Fitting a nanobody to a DUF3791 protein

How do you grip a protein surface where charged and oily side chains lie side by side? Covering the oily ones releases water, but burying a charge without a partner costs energy. That is the problem posed by a largely helical site on our target, a bacterial DUF3791 domain-containing protein. Every structure here is a computed model, and every binding outcome is a prediction rather than a measurement.

Here is the target: MVKKLKLPEGEGGMTKTDRNILEYIVVCISEFAVRYGMHMKDAYIYLKQYKGIEFLKEFYDVEHTLSFDDVLDDLYAICRKNGGAA

And here is the starting nanobody: DVQLQASGGGSVQAGGSLRLSCVASQNLDSNTKFGWYRQVPGSQRERVALISKRYTVYAGSVEGRFTISRDNAKNSIYLQMNNLKPEDSAVYYCRAFLRRNYWGQGTQVTVSS

Backbone model:
Amino acid sequence: MVKKLKLPEGEGGMTKTDRNILEYIVVCISEFAVRYGMHMKDAYIYLKQYKGIEFLKEFYDVEHTLSFDDVLDDLYAICRKNGGAA
Amino acid sequence: DVQLQASGGGSVQAGGSLRLSCVASQNLDSNTKFGWYRQVPGSQRERVALISKRYTVYAGSVEGRFTISRDNAKNSIYLQMNNLKPEDSAVYYCRAFLRRNYWGQGTQVTVSS
């Protein structure tokens, strides 16, 4: 009998809050790419590598209430603190 | 109900320092997030600093001059403000991010030239 590994929860297991956070992160990546003149894939890689994505998840309750100018300033600062060159 | 009491404001000369304190009325989970905000009359409150278990974030205008910290044993959050400038003059508020938003009473900071 083959041992069956359970894959991570799919689309149907995501809470409404988790979906809202994911959607917000996607928008933040897009806005970051526009502000800093990056391809969206490169913005995602940069934000993931330098703790930007972790920051958005951690502070979602605050950041989604701010203007994108404020959010992008926060992302730039966090990434620089964690080794980013922007 | 949680009450937050901010203190430590006052008048200082430019280049001076102040330390703000915010004390919660009851023990809060170590995962609770906090922030300091400031407001001048006629403007919206602006974010000054945020703290979580893993991260601190500062407004660009205060980066390198202000430090947010917490002391869980004292149920307290602090804002150390160094090299103060007249544009830092405002009422400062602490905020706890819980099921409800909890704001402290403000403490006035006045920086003279």

We number each chain sequentially, without an antibody scheme. In the binder's CDR2 loop, L50 rests on target F59 and V62, and V57 on target F55, D74 and I78. Binder S52, Y55 and T56 hydrogen-bond to target E58, E54 and K81 respectively, while R54 pairs with target E54. Outside that loop, binder K33 in CDR1 meets target E58 and F59, F97 in CDR3 meets target V62, and framework R47 pairs with target D74.

We begin with L50Y+R54Y. When this pair is introduced, the predicted complex is weaker. Binder L50 had a nonpolar seat and R54 a salt bridge, and the variant cannot be placed reliably. Crowding or lost charge could be responsible. The starting design remains the current lead.

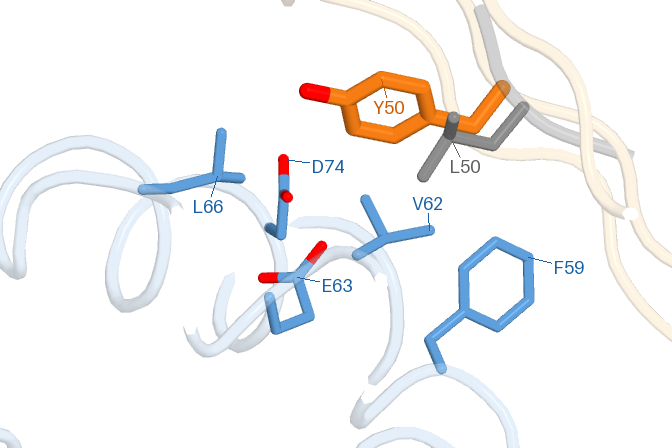
Binder L50Y near target F59, V62 and E63, with the old side chain gray, the new one orange and target residues blue. Throughout, dashed lines are the polar contacts of just the one model drawn; the discussion ignores those that don't recur across predictions.

In the event of R54K, predicted affinity decreases. Lysine keeps the charge that paired with target E54, but it is shorter and offers fewer hydrogen bonds than arginine. That may matter in this design, though no dependable pose emerges to tell us.

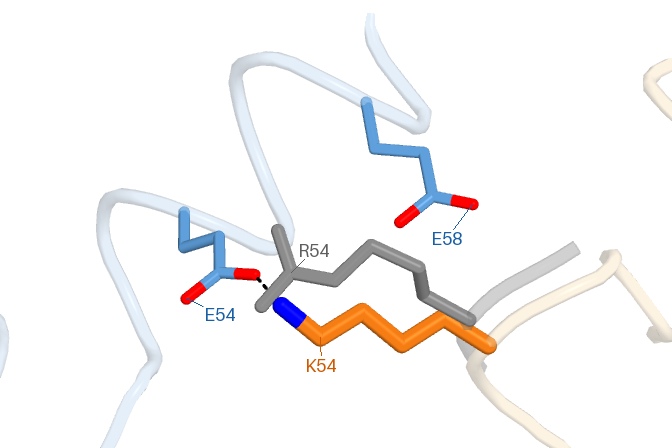
Binder R54K beside target E54 and E58.

Should we make S30I+Y55F, predicted recognition improves greatly. Binder position 30, in CDR1, has no steady contact before or after. At binder 55, losing the hydroxyl removes the hydrogen bond to target E54, yet the ring still lies against target E54, F55, E58 and F59 and adds K51 and I78, while binder V57 lets go of I78. A wholly nonpolar ring plausibly settles better here, although the changes arrive together. Both enter the current lead.

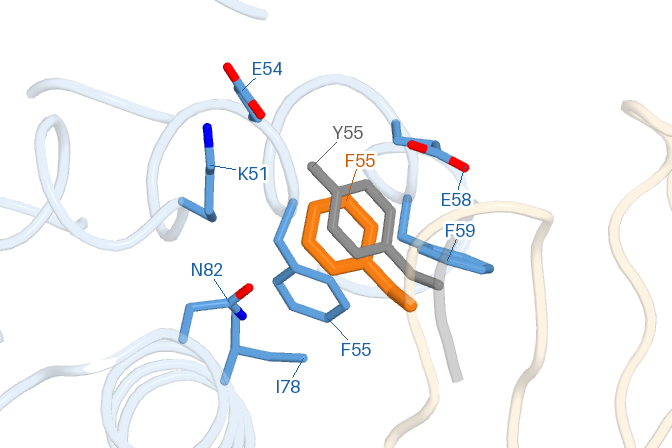
Binder Y55F among target K51, E54, F55, E58, F59 and I78.

Next, F55R+N101D renders the binder far less sticky in the prediction. Binder F55 was nestled among target side chains, whereas N101 in CDR3 had no steady partner. The variant has no trustworthy pose, and this trial cannot apportion the blame.

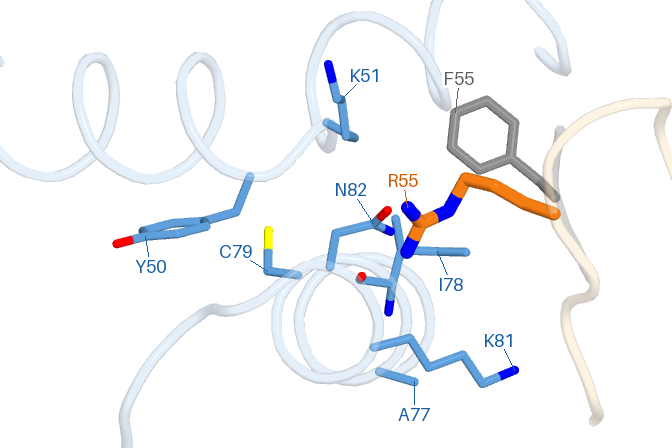
Binder F55R laid onto the earlier design's pose, near target Y50, K51, I78 and K81.

Where F55R is made alone, predicted affinity falls steeply, again without a reliable pose. So this change is sufficient for a large loss. Despite the glutamates nearby, the patch around target F55, F59 and I78 seems to prefer a ring to a charge.

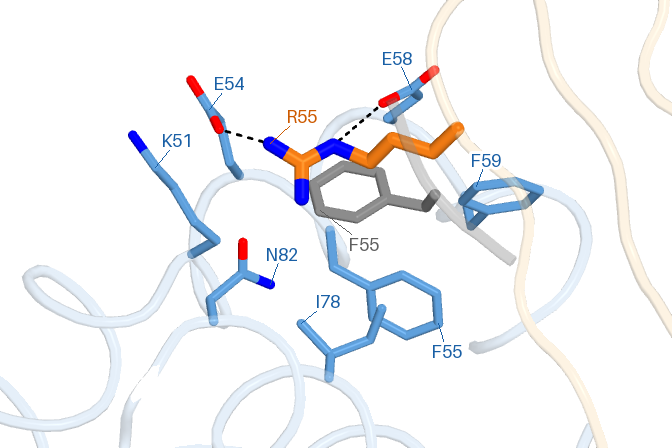
Binder F55R among target E54, F55, F59 and I78.

Taken on its own, F97I appears to favor binding in the model, and it joins the current lead. The binder's CDR3 phenylalanine leaned on target V62, while isoleucine only grazes target F59, D61 and V62. Meanwhile, binder R47 gains contact with target L66. Perhaps the smaller side chain lets the binder settle differently, but the local contacts do not explain the gain.

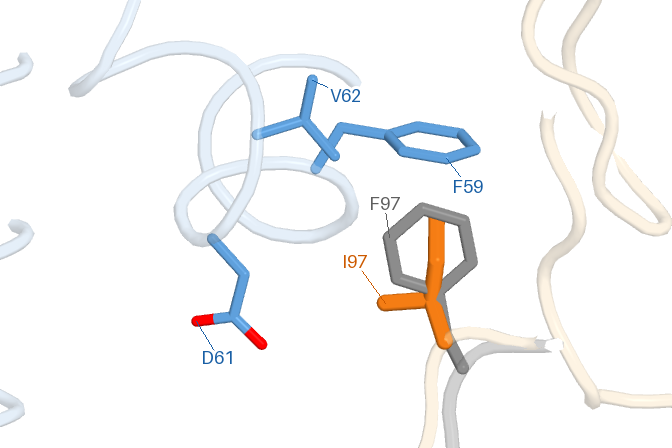
Binder F97I near target F59, D61 and V62.

When K33R+V57G is introduced, the predicted complex is much weaker. At binder 33, arginine keeps lysine's packing and its hydrogen bond to the backbone of target E58. Binder V57, which in the current lead again covers target I78 along with F55 and D74, loses all steady contact as glycine. That gap is the likelier cause, and new contact between binder I97 and target D61 does not compensate.

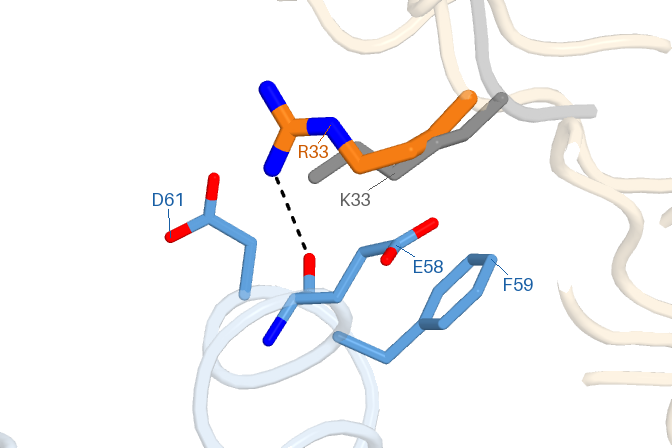
Binder K33R beside target E58, F59 and D61.

With R54K, now tried on the current lead, predicted affinity stays about the same. Arginine bridges target E54 and E58, while lysine lies against E54 and pairs only with it. The cost of this swap apparently depends on the rest of the interface. We keep arginine.

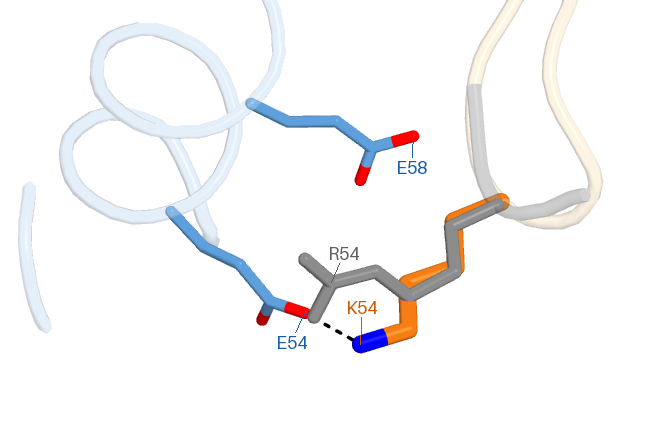
Binder R54K with target E54 and E58.

Should V57L+Y58P be made, predicted recognition deteriorates sharply. Leucine keeps valine's partners, and binder Y58 was only brushing target D74 and K81, with proline still brushing K81. Elsewhere, however, binder R47 loses a salt bridge to target E63, and binder T56 a hydrogen bond to target K81. Either proline's rigid backbone or leucine's extra bulk may shift the fit.

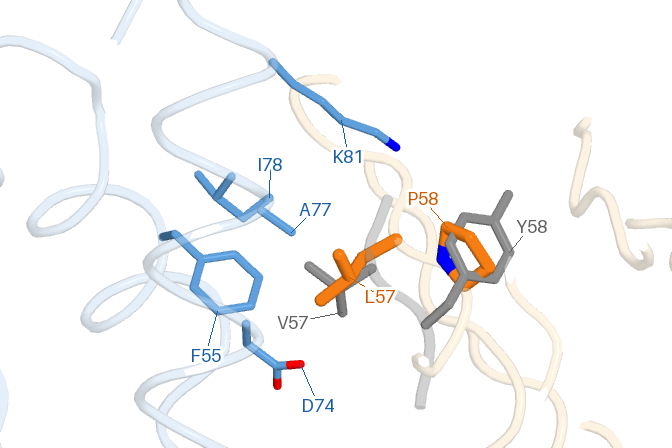
Binder V57L+Y58P near target F55, D74, I78 and K81.

The pair I51A+V57R leaves the binder far less sticky in the model. Binder 51 hardly reaches target F59 either way. Arginine at 57 gains a salt bridge to target D74 and touches A77, but abandons target F55 and I78. Binder T56 also loses its hydrogen bonds to target K81, and binder R47 leaves target L66. The new charge pair seems poor payment for all that.

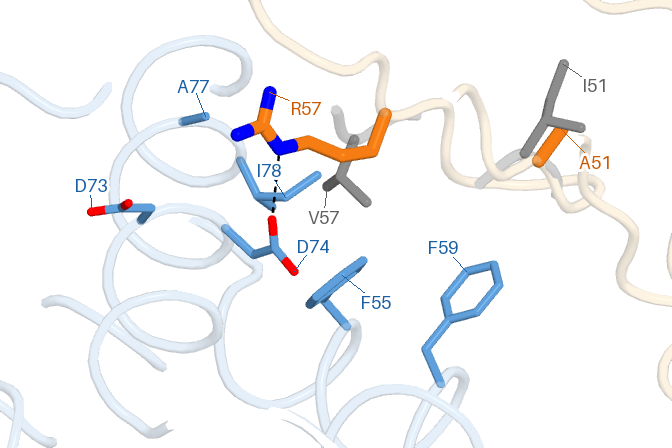
Binder I51A+V57R near target F55, F59, D74, A77 and I78.

Where K33S is made, predicted affinity drops. Serine still touches target F59, but gives up lysine's packing against target E58 and the hydrogen bond to its backbone. Serine can donate such a bond, so what it probably lacks is reach.

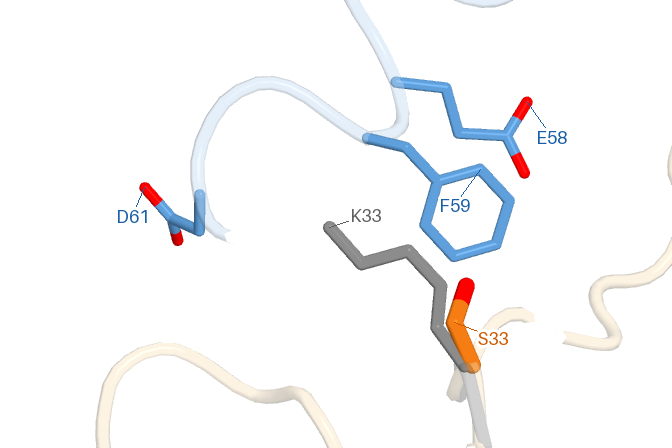
Binder K33S beside target E58, F59 and D61.

Taken together, L50V+S52V appears to disfavor binding strongly in the model, and no clear pose results. Binder L50 covered target F59 and V62, and binder S52 hydrogen-bonded to target E58. Valine shortens the first side chain and removes the second's hydroxyl, and either could matter.

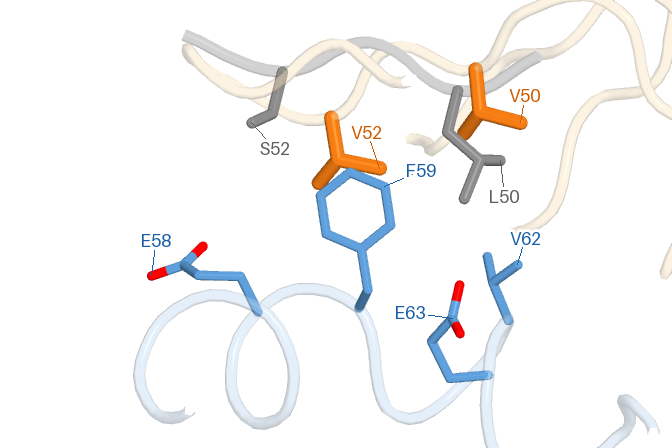
Binder L50V+S52V near target E58, F59, V62 and E63.

When Y58E is introduced, the predicted complex is tighter. The binder's tyrosine merely skimmed target D74 and K81, whereas glutamate forms a salt bridge with K81. The likely gain is that an underused CDR2 position now complements a target charge. We carry this change into the current lead.

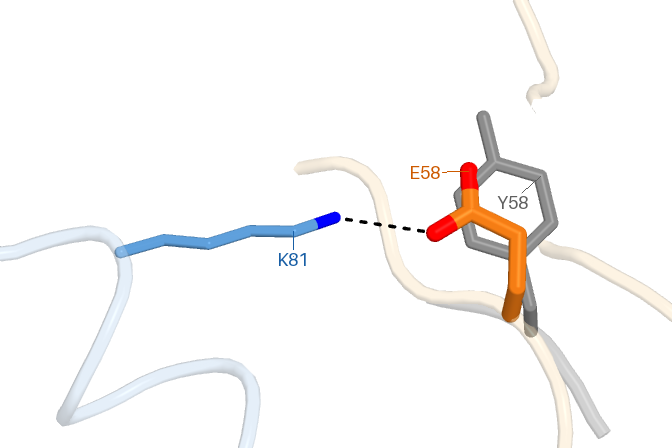
Binder Y58E beside target K81.

In the event of K33F, predicted affinity decreases greatly. In the current lead, binder K33 bonds to the backbone of target E58, rests on F59 and also pairs with D61. Phenylalanine can supply neither polar interaction, which may be why the variant finds no convincing position.

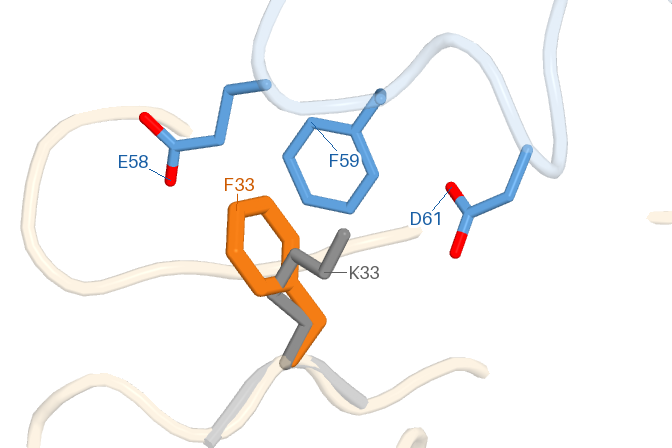
Binder K33F laid onto the earlier design's pose, near target E58, F59 and D61.

Should we make K33H+V57L, predicted recognition deteriorates badly, and the pose is uncertain. Histidine, short and mostly neutral, would struggle to replace lysine opposite target D61, while leucine may crowd valine's seat on target F55, D74 and I78. We cannot separate these effects.

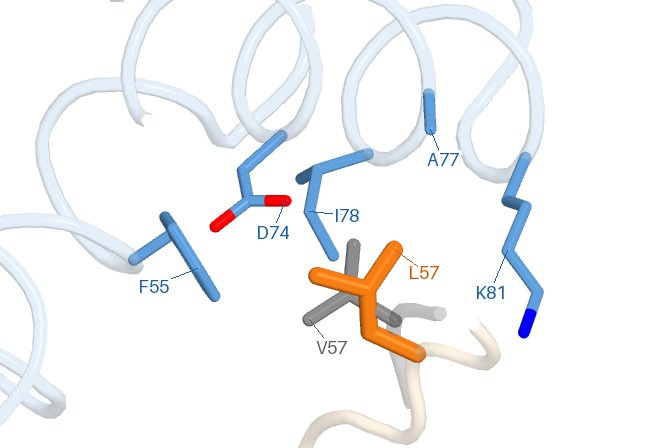
Binder V57L near target F55, D74 and I78.

The change L50P makes the binder much less sticky in the prediction. Proline removes the side chain that reached target F59 and V62, and it may distort the binder's own strand. Without a credible pose, both explanations stay open.

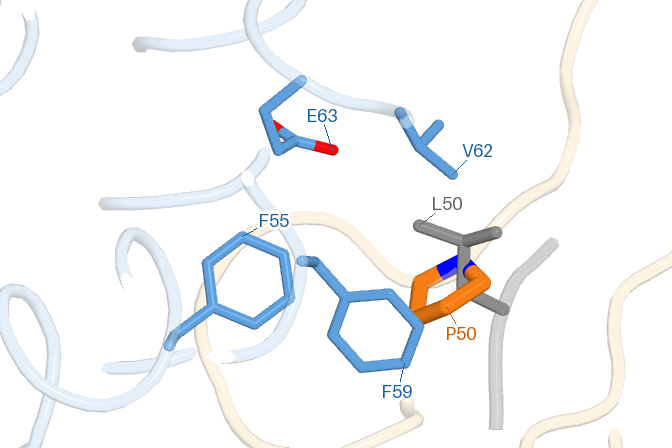
Binder L50P laid onto the earlier design's pose, near target F55, F59 and V62.

Where R54P+F55Y is made, predicted affinity plunges, and the model cannot settle on a complex. Proline cannot keep arginine's salt bridges to target E54 and E58, and tyrosine returns a hydroxyl to the binder's closely surrounded ring. Both are plausible liabilities.

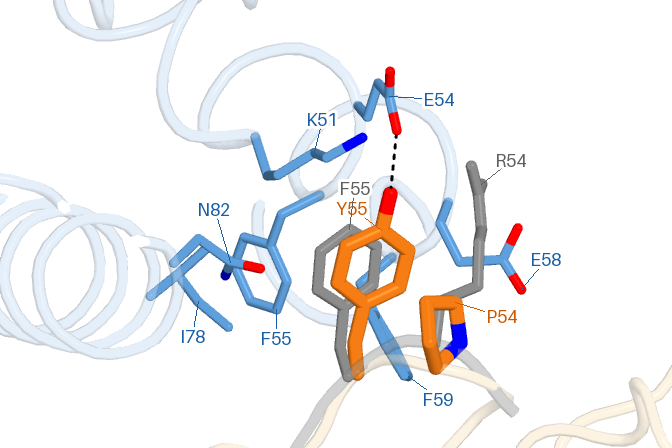
Binder R54P+F55Y among target K51, E54, F55, E58 and F59.

As a pair, R54G+V57D appears to disfavor binding heavily in the model, leaving no reliable pose. Glycine removes the charge facing target E54 and E58. Aspartate puts a negative charge where valine met target F55, I78 and the acidic D74, so repulsion may add to the loss.

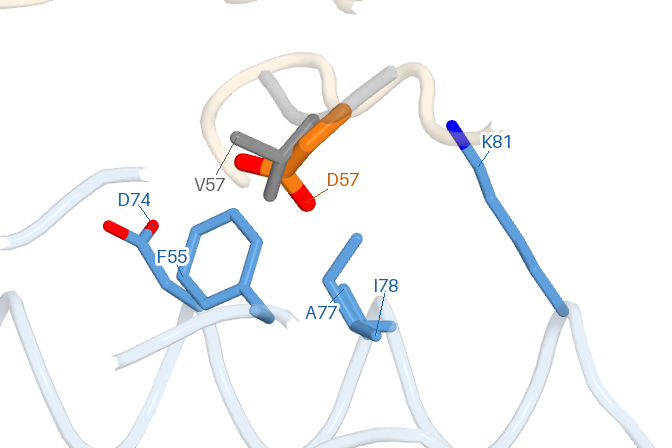
Binder V57D near target F55, D74 and I78.

When L50N+F55L is introduced, the predicted complex is far weaker. Asparagine still touches target F59 and V62, but offers them a polar amide. Leucine at binder 55 keeps target E54, F55 and F59 while losing K51, E58 and I78. Binder S52 gains packing against target E58, yet poorer nonpolar coverage probably outweighs it.

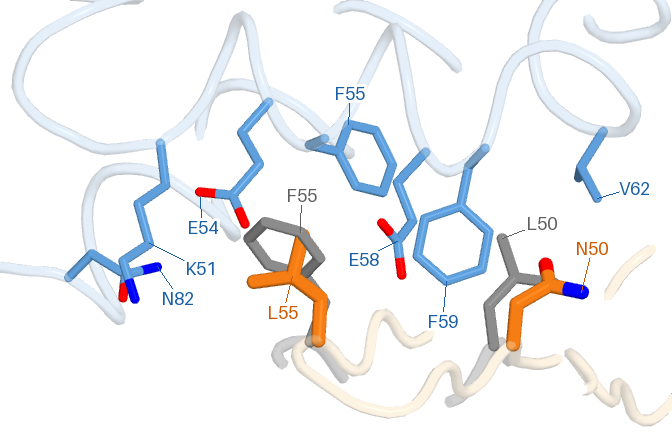
Binder L50N+F55L among target E54, F55, E58, F59 and V62.

The best design overall carries S30I+Y55F+Y58E+F97I. It has a confidently modeled interface and is predicted to bind far better than the start.

Here is its sequence: DVQLQASGGGSVQAGGSLRLSCVASQNLDINTKFGWYRQVPGSQRERVALISKRFTVEAGSVEGRFTISRDNAKNSIYLQMNNLKPEDSAVYYCRAILRRNYWGQGTQVTVSS

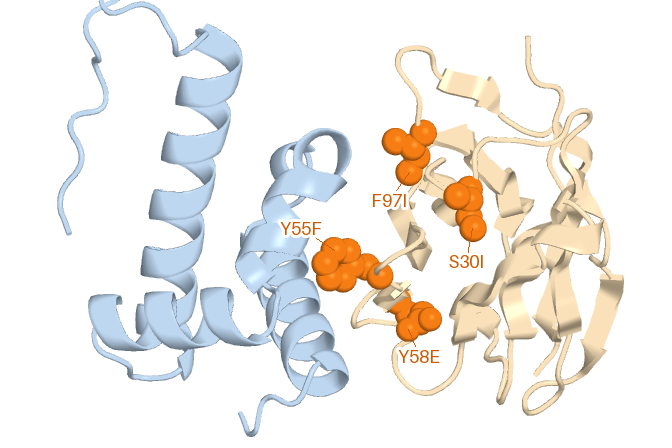
The whole final complex, with the target pale blue, the binder pale orange and side chains that differ from the start as orange spheres.

So what does this target want? The predictions favor a nonpolar center supplied by CDR2: phenylalanine at binder 55, leucine at 50 and valine at 57, together covering target F55, F59, V62 and I78. The case for valine is less direct, since it only ever changes alongside another residue.

Around that center, they favor polar side chains that reach their partners. Binder K33 serves target D61 and the backbone of target E58. A positive residue at binder 54, most dependably arginine, faces target E54, and glutamate at binder 58 faces target K81. Binder R47, S52 and T56 complete the rim against target D74, E58 and K81. Isoleucine is preferred to phenylalanine at binder 97, while any contribution from binder I30 is unresolved.

The predictions argue against charges in the center, a short or aromatic residue at binder 33, and prolines in CDR2, though several of these warnings rest on paired changes. They favor adding a salt bridge at the edge, where it costs none of the central packing.